# Reshaping a minibinder against HDDC2

The target was the 5'-deoxynucleotidase HDDC2: MSDILKFLTLIGKLKATKRTGWVQRGVQSPESVSDHMYRMSIICFLLGGVTTDDTAAKLNKDHCIKLALAHDMAECIVGDLTPSDGVSKDEKHRKEKEAMEQLSELAGEQAGRELYELWEEYEYQKTPEANFVKDVDRFEMVLQAHEYESEENQPGRLQDFFDSTKRKFQHPLVKGWVDELNKTRNENIDGSK

The starting design was a 63-residue minibinder: EKSFDEVMKEFLAQIPDEEDRDDFVEFQMDSQKGPEFKSSEEYLAYLEKVIAKQPEFRRLLKR

Folding the sequences together gives this model.
């Protein structure tokens, strides 16, 4: 099988890889890693539709979309290799680096180098774009948690994900979305009483 | 029979610092493949193993 077909086959595993945090919490129909990455990419498209020139540095929208698509690619390899009792942060980083090196080799020189550099930029939070995409990652997670609570008719069940992220959002655009989400969610929680 | 939600809430309550609790939850949400648990007891044992592997979090279990 060619290197490109091997690469695409590995990436395809992201469509079947359930996100660990939802699986561990017993969510009935947990999203895949690729589902998460896809919605993050769409959220990044919204940068073009909002004027934030007085509150934030100009962000490269296309670059943010690429970061969202690349940041979790390593999971197609690392997910199969992670021990059932977890790993340290240092070991996780080493495994992800090795996985991205393999993916980079299979994707061809130009695309492979770009994907590796995007992963590294995100991993080290080097740029304002990477910082924004981290906010998007957190927002996509709490948006998904709210949707699970609603779909499963369990208002407030996933509160710890909201509590753990509420002080970490930095970008004003994302904070605005989080505020609106919280208002909607609080209405649902209050209405269940 | 505690739910997974009850186990996580009680486990996090053992971590006194709010920032450390937030960081642990975020680390758990990272896209690491974890086992499916058949019981809340297995889930608790897993959480204890995971936190023990993180040098920055191990101090949180000392009292």
């Amino acid at each position: 099988m060619s290197d490109i077909l091997k690469f695409l086959t590995l990436i395809g595993k992201l469509k079947a890889t359930k996100r660990t945090g939802w699986v561990q919490r017993g969510v009935q129909s947990p999203e895949s890693v690729s589902d998460h990455m896809y919605r993050m990419s769409i959220i990044c498209f919204l940068l073009g539709g909002v004027t934030t020139d007085d509150t934030a540095a100009k962000l490269n929208k296309d670059h943010c979309i690429k970061l969202a698509l690349a940041h979790d690619m390593a999971e197609c390899i690392v997910g199969d290799l992670t021990p059932s009792d977890g790993v340290s942060k240092d070991e996780k980083h080493r495994k992800e680096k090795e996985a991205m090196e393999q993916l980079s080799e299979l994707a061809g020189e130009q695309a492979g180098r770009e994907l590796y550099e995007l992963w590294e930029e995100y991993e080290y939070q080097k740029t304002p774009e990477a910082n924004f995409v981290k906010d998007v990652d957190r927002f996509e997670m709490v948006l998904q948690a709210h949707e699970y609570e609603s779909e499963e008719n369990q208002p407030g069940r996933l509160q710890d994900f909201f509590d753990s992220t509420k002080r970490k959002f930095q970008h004003p655009l994302v904070k605005g979305w989080v505020d609106e989400l919280n208002k909607t969610r609080n209405e649902n929680i209050d209405g269940s009483k | 029979e505690k739910s997974f939600d009850e186990v996580m809430k009680e486990f996090l309550a053992q971590i006194p610092d709010e920032e450390d609790r937030d960081d642990f939850v975020e680390f758990q949400m990272d896209s690491q493949k974890g086992p499916e648990f058949k019981s809340s007891e297995e889930y608790l044992a897993y959480l204890e193993k995971v936190i023990a592997k993180q040098p920055e979090f191990r101090r949180l279990l000392k009292r």

All structures and outcomes were computed, by comparing how a model rated each predicted interface, and none was measured.

The binder's second helix set M29 against target G21, W22, M141 and F161, while its acidic residues paired with target K134, R138, R167 and K168. On the first helix, binder D5 formed salt bridges with target R25 and R157. The loop after the second helix ran along target T20, and the third helix lay against target S84 to V87.

## D5R and Q28R

D5R with Q28R was predicted to weaken binding. The model could no longer place the binder reliably. Arginine at position 5 plausibly repelled target R25 and R157, though binder Q28's hydrogen bond to target Q24 was also at stake.

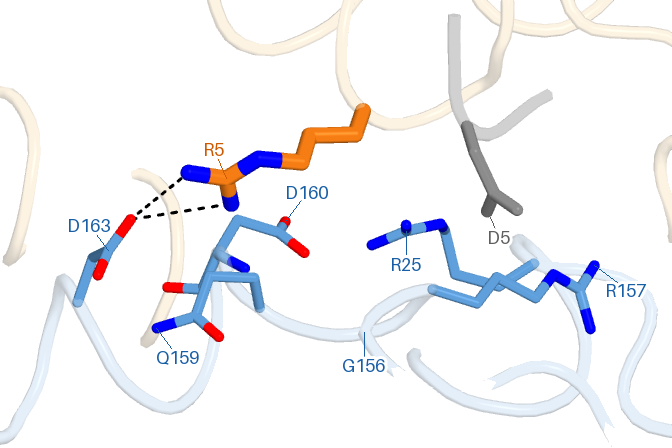
D5R near target R25 and R157, with the old side chain gray, the new one orange and target residues blue. In every panel, a dashed line is a polar contact in that particular model; some don't hold up in repeat predictions, and the text doesn't count them.

## Q54E and E56F

Q54E plus E56F underperformed in silico, with no dependable docking. In the binder's last loop, Q54 had hydrogen-bonded to the backbone of target V87 and K89, and E56 had made a salt bridge with K89 that phenylalanine could not form.

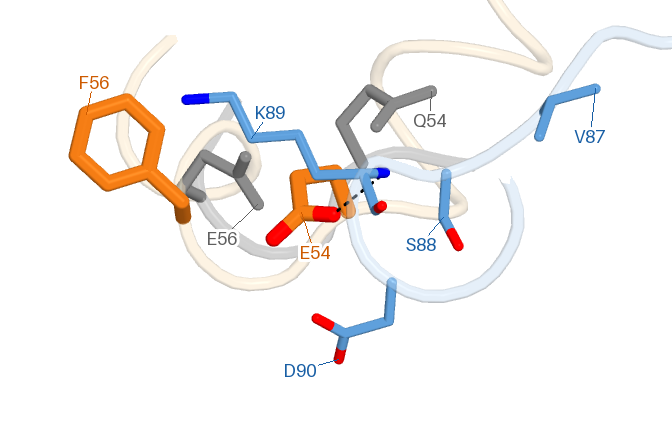
Q54E and E56F beside target V87, S88 and K89.

## D22I and Y46F

The D22I and Y46F variant was less likely to bind, by the model, and its position was uncertain. Both replacements removed polar groups: binder D22 had paired with target R167, and binder Y46 had hydrogen-bonded to target Q24.

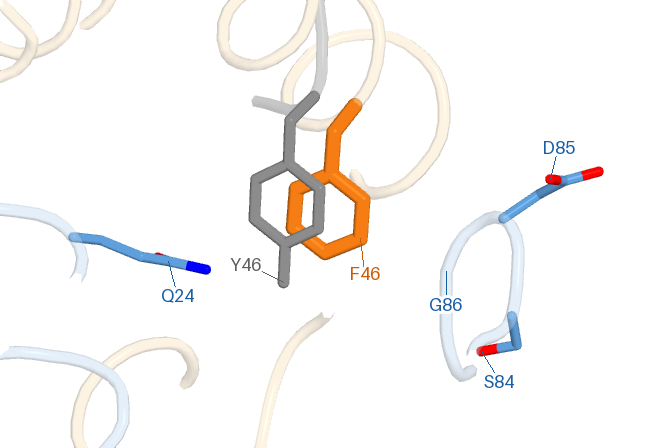
Y46F near target Q24, S84 and D85.

## M29V and K49Y

Combining M29V with K49Y was predicted to be damaging, and left the complex unresolved. Short, branched valine may have failed to reach target W22, M141 and F161, while tyrosine removed a positive charge beside target D85.

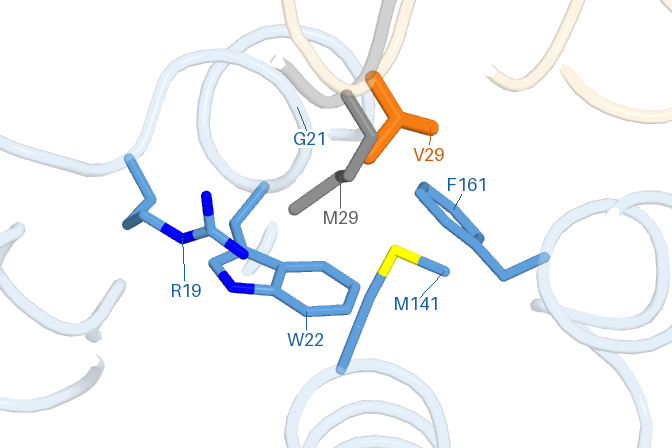
M29V among target W22, M141 and F161.

## F4D and Q32M

F4D with Q32M was predicted to strengthen binding greatly, and became the running best. In the binder's central loop, M32 traded a backbone hydrogen bond with target T20 for a place among target V78, L81, P83, V87, K92 and K95. Binder D4 only grazed target R25 and G26, where phenylalanine had rested. Filling the largely hydrophobic patch seemed the likelier benefit, although neither replacement was tried alone.

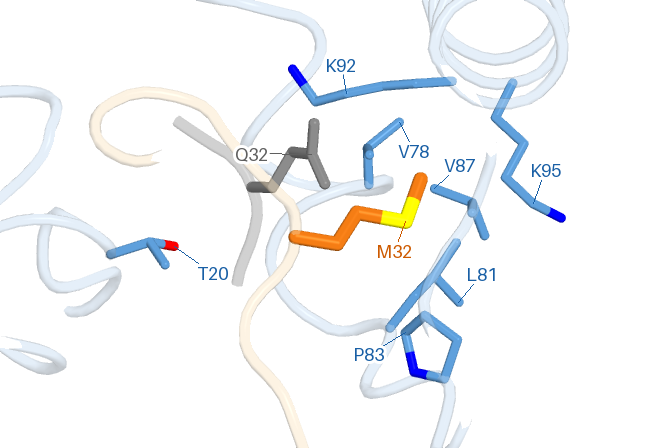
Q32M with target V78, L81, P83 and V87.

## K9Q and Y46L

The variant carrying K9Q and Y46L was expected to be a much weaker binder, and had no convincing placement. Binder K9 had hydrogen-bonded to target R157's backbone, and binder Y46 had leaned on target S84 and G86. Removing a positive charge near target R25 apparently did not compensate.

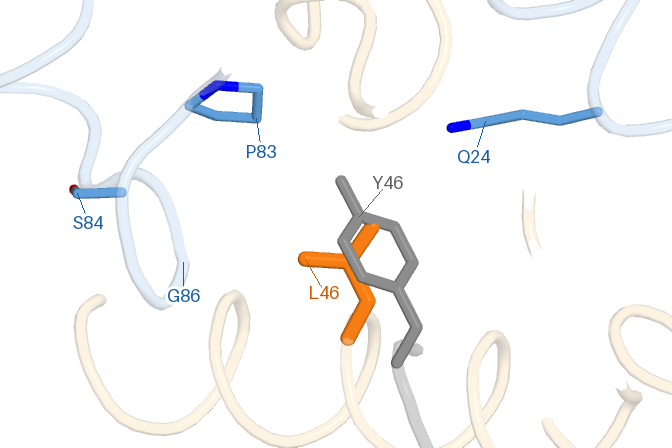
Y46L beside target S84 and G86.

## E19D and D30L

E19D with D30L underperformed badly in silico, leaving the binding mode unclear. Binder E19 had no steady partner, so suspicion fell on D30 in the same helix. Despite lying near acidic target D72 and D137, it had formed a salt bridge with target R19, impossible for leucine.

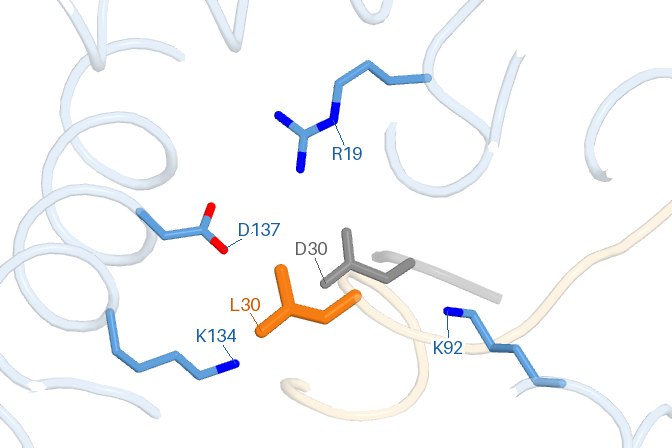
D30L near target R19, K92 and D137.

## D5S and M32Q

Together, D5S and M32Q were predicted to weaken binding sharply, and no reliable complex emerged. Serine lacked the charge to pair with target R25 and R157, and glutamine put a polar amide where methionine had met target V78 and L81.

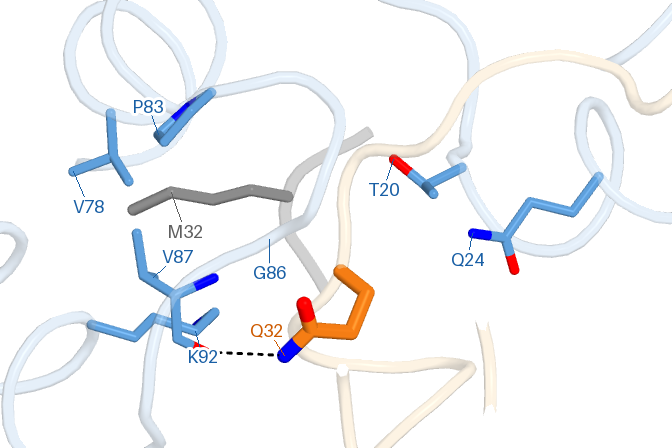
M32Q with target V78, P83 and V87.

## P35L and K49R

P35L plus K49R was far less likely to bind, by the model, which could not settle on a placement. Binder P35 had touched target S84 and may have stiffened the central loop. Arginine kept the charge that binder K49 had offered target D85, but changed its shape.

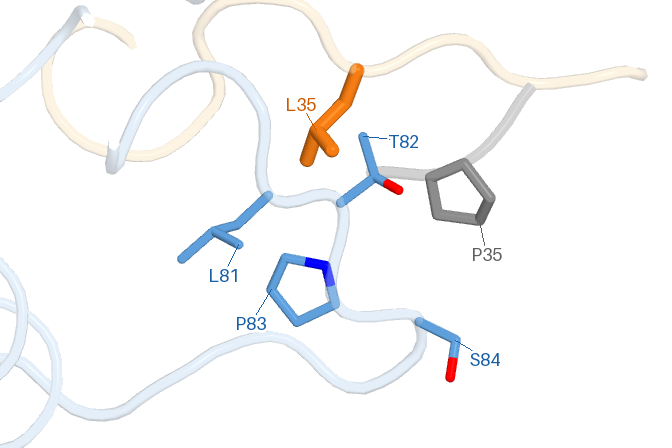
P35L near target P83 and S84, with the variant laid onto the earlier design's pose.

## D22S, K33I, K49H and K53D

The set D22S, K33I, K49H and K53D was predicted to be highly damaging, with no trustworthy docking. Binder D22 had contacted target S164, and binder K33 target T20. The other replacements stripped positive charge from beside target D85, which the new aspartate probably repelled.

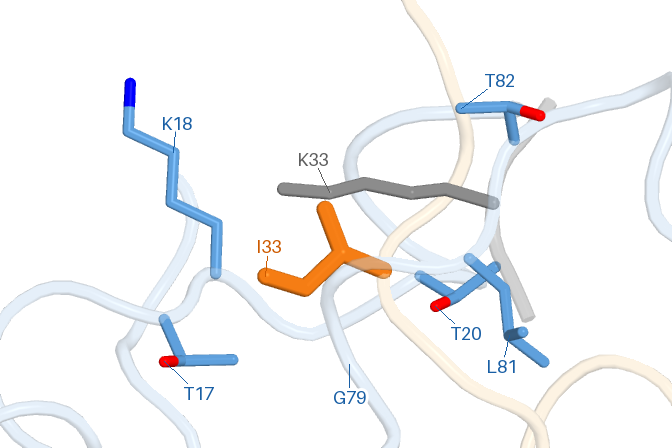
K33I near target K18, T20 and G79.

## D5G, Q28H, K33L and K49R

With D5G, Q28H, K33L and K49R, the design was expected to be a far weaker binder. Its position became uncertain. Glycine removed the acid facing target R25 and R157 and may have loosened the first helix, while the rest altered the partners of target Q24, T20 and D85.

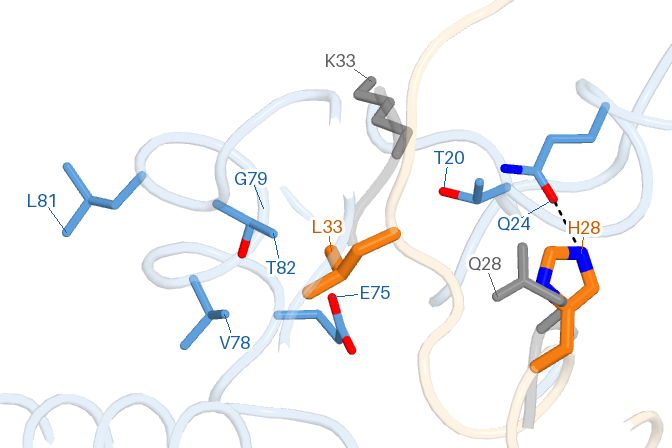
K33L and Q28H around target T20, Q24 and G79.

## D22K and E26F

D22K with E26F heavily underperformed in silico and could not be placed with confidence. Binder E26 had bridged to target R138 and K168, and binder D22 had rested on target S164. Removing acids and adding lysine probably clashed with this basic surface.

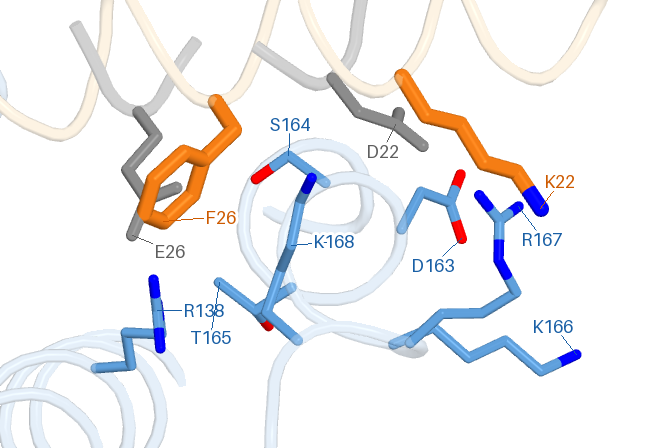
E26F and D22K facing target R138, S164, R167 and K168.

## E19W and K33E

E19W and K33E were predicted to weaken binding severely. Binder W19 gained contact with target R167, but binder E33 only skimmed target T20, where lysine had sat, and binder V25 left target D160. A looser central loop may have outweighed the gain.

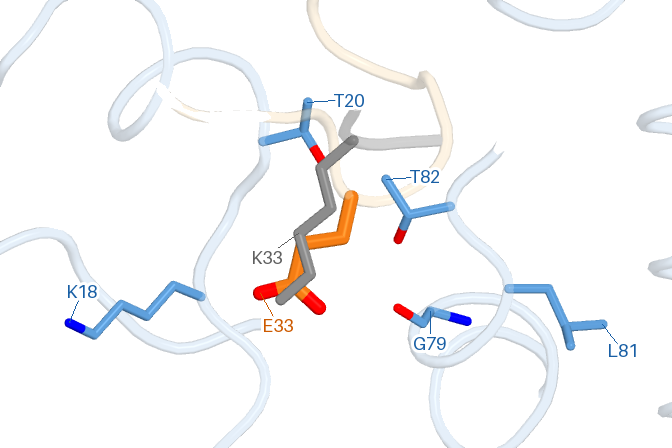
K33E beside target T20 and T82.

## D4L and S31G

D4L with S31G outperformed in silico and became the running best. Direct contacts did little to explain why: binder L4 still only brushed target V23 to G26, and binder G31 kept the backbone hydrogen bond to target T20. Binder K33 newly reached target K18 and bonded to its backbone, perhaps because the loop had relaxed.

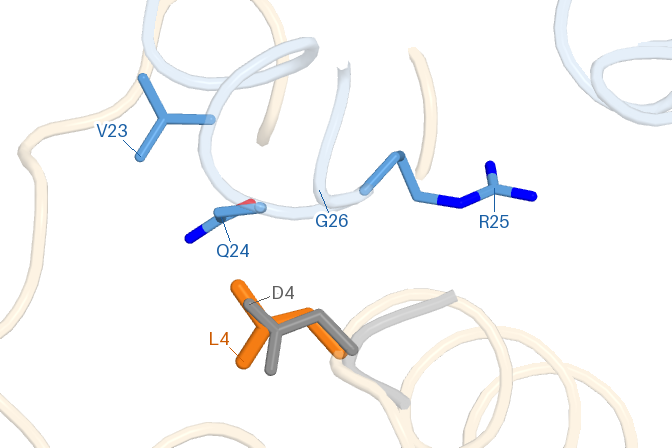
D4L alongside target V23, Q24, R25 and G26.

## L4P, M8F, D22E and M32Q

The combination of L4P, M8F, D22E and M32Q was predicted to be very damaging. Binder Q32 retained target P83 and V87 but lost V78, L81, K92 and K95, again suggesting that this patch suited methionine. Binder E22 kept aspartate's contacts, binder F8 lost target Q24, and proline may have disturbed the first helix.

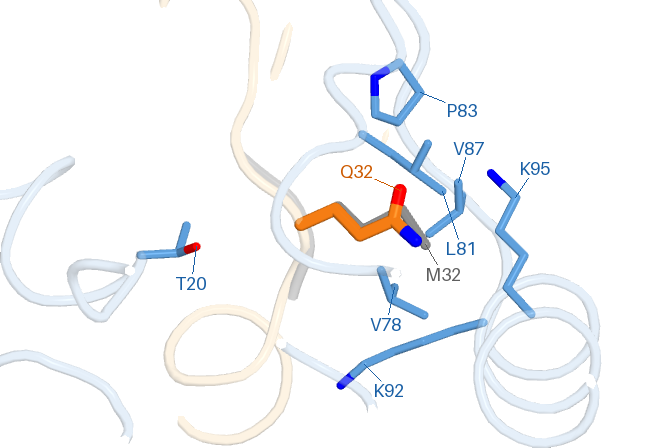
M32Q among target V78, L81, P83 and V87.

## K33R and I51M

K33R plus I51M was less likely to bind, by the model. Binder R33 stayed on target T20 and reached V23, but gave up target K18 and its backbone hydrogen bond, a possible cause. Binder position 51 had no steady target contact before or after.

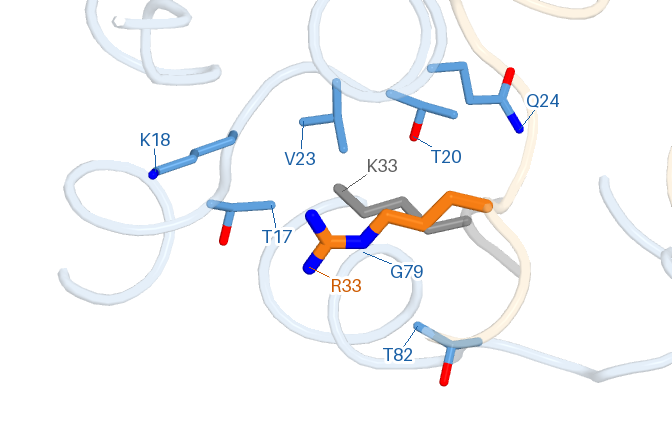
K33R near target K18, T20 and V23.

## V25N and K53R

The V25N and K53R variant was expected to be a much weaker binder, with no clear binding mode. Binder V25 had lain against target F161 and S164, and polar asparagine probably suited the aromatic ring poorly. Arginine may also have fitted less well along target D85 to S88.

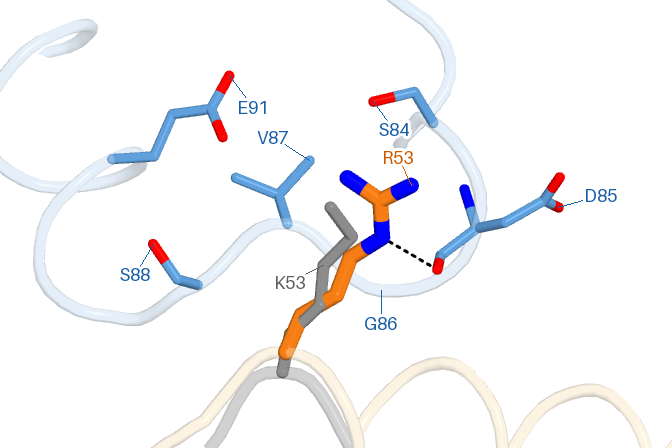
K53R beside target D85, G86, V87 and S88.

## G31N, K33R, R58S and L61P

Together, G31N, K33R, R58S and L61P were predicted to be advantageous, and were kept. Binder N31 preserved the backbone bond to target T20. Binder R33 again met target T20 and V23, but now also hydrogen-bonded to target G79's backbone, so arginine's value may have depended on its neighbors. Binder positions 58 and 61 made no steady target contact, though indirect effects remained possible.

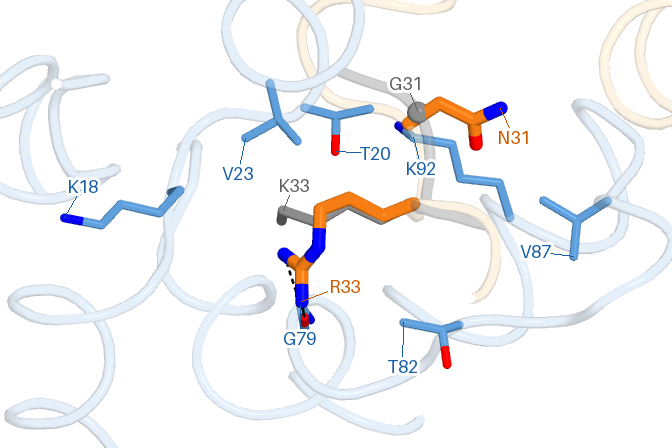
K33R and G31N with target T20, V23 and G79.

## The resulting design

The best design overall carried F4L, S31N, Q32M, K33R, R58S and L61P, and far outperformed the start in silico, with a confidently predicted interface: EKSLDEVMKEFLAQIPDEEDRDDFVEFQMDNMRGPEFKSSEEYLAYLEKVIAKQPEFSRLPKR

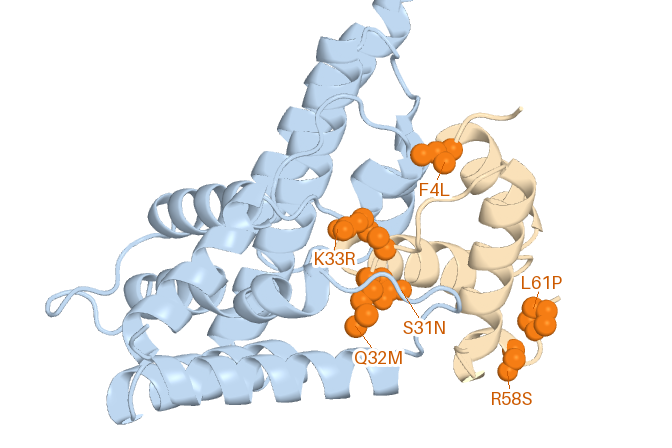
The final complex, with the target pale blue, the binder pale orange and side chains that differ from the start as orange spheres.

## What the predictions favored

Replacements always came in groups, so these preferences were inferred. The predictions favored hydrophobic binder anchors: M29 against target W22, M141 and F161, V25 against target F161, and M32 among target V78, L81, P83 and V87.

Around these, they favored complementary charge, with binder D5 facing target R25 and R157, binder E26 facing target R138 and K168, binder D30 facing target R19, and binder lysines 49 and 53 near target D85. The central loop fared best with a backbone bond from position 31 to target T20 and a long, basic residue at 33 that reached the target backbone.

They disfavored making the anchors polar or shorter, removing or reversing those charges, and replacing binder P35 or Y46 along the target's S84 loop.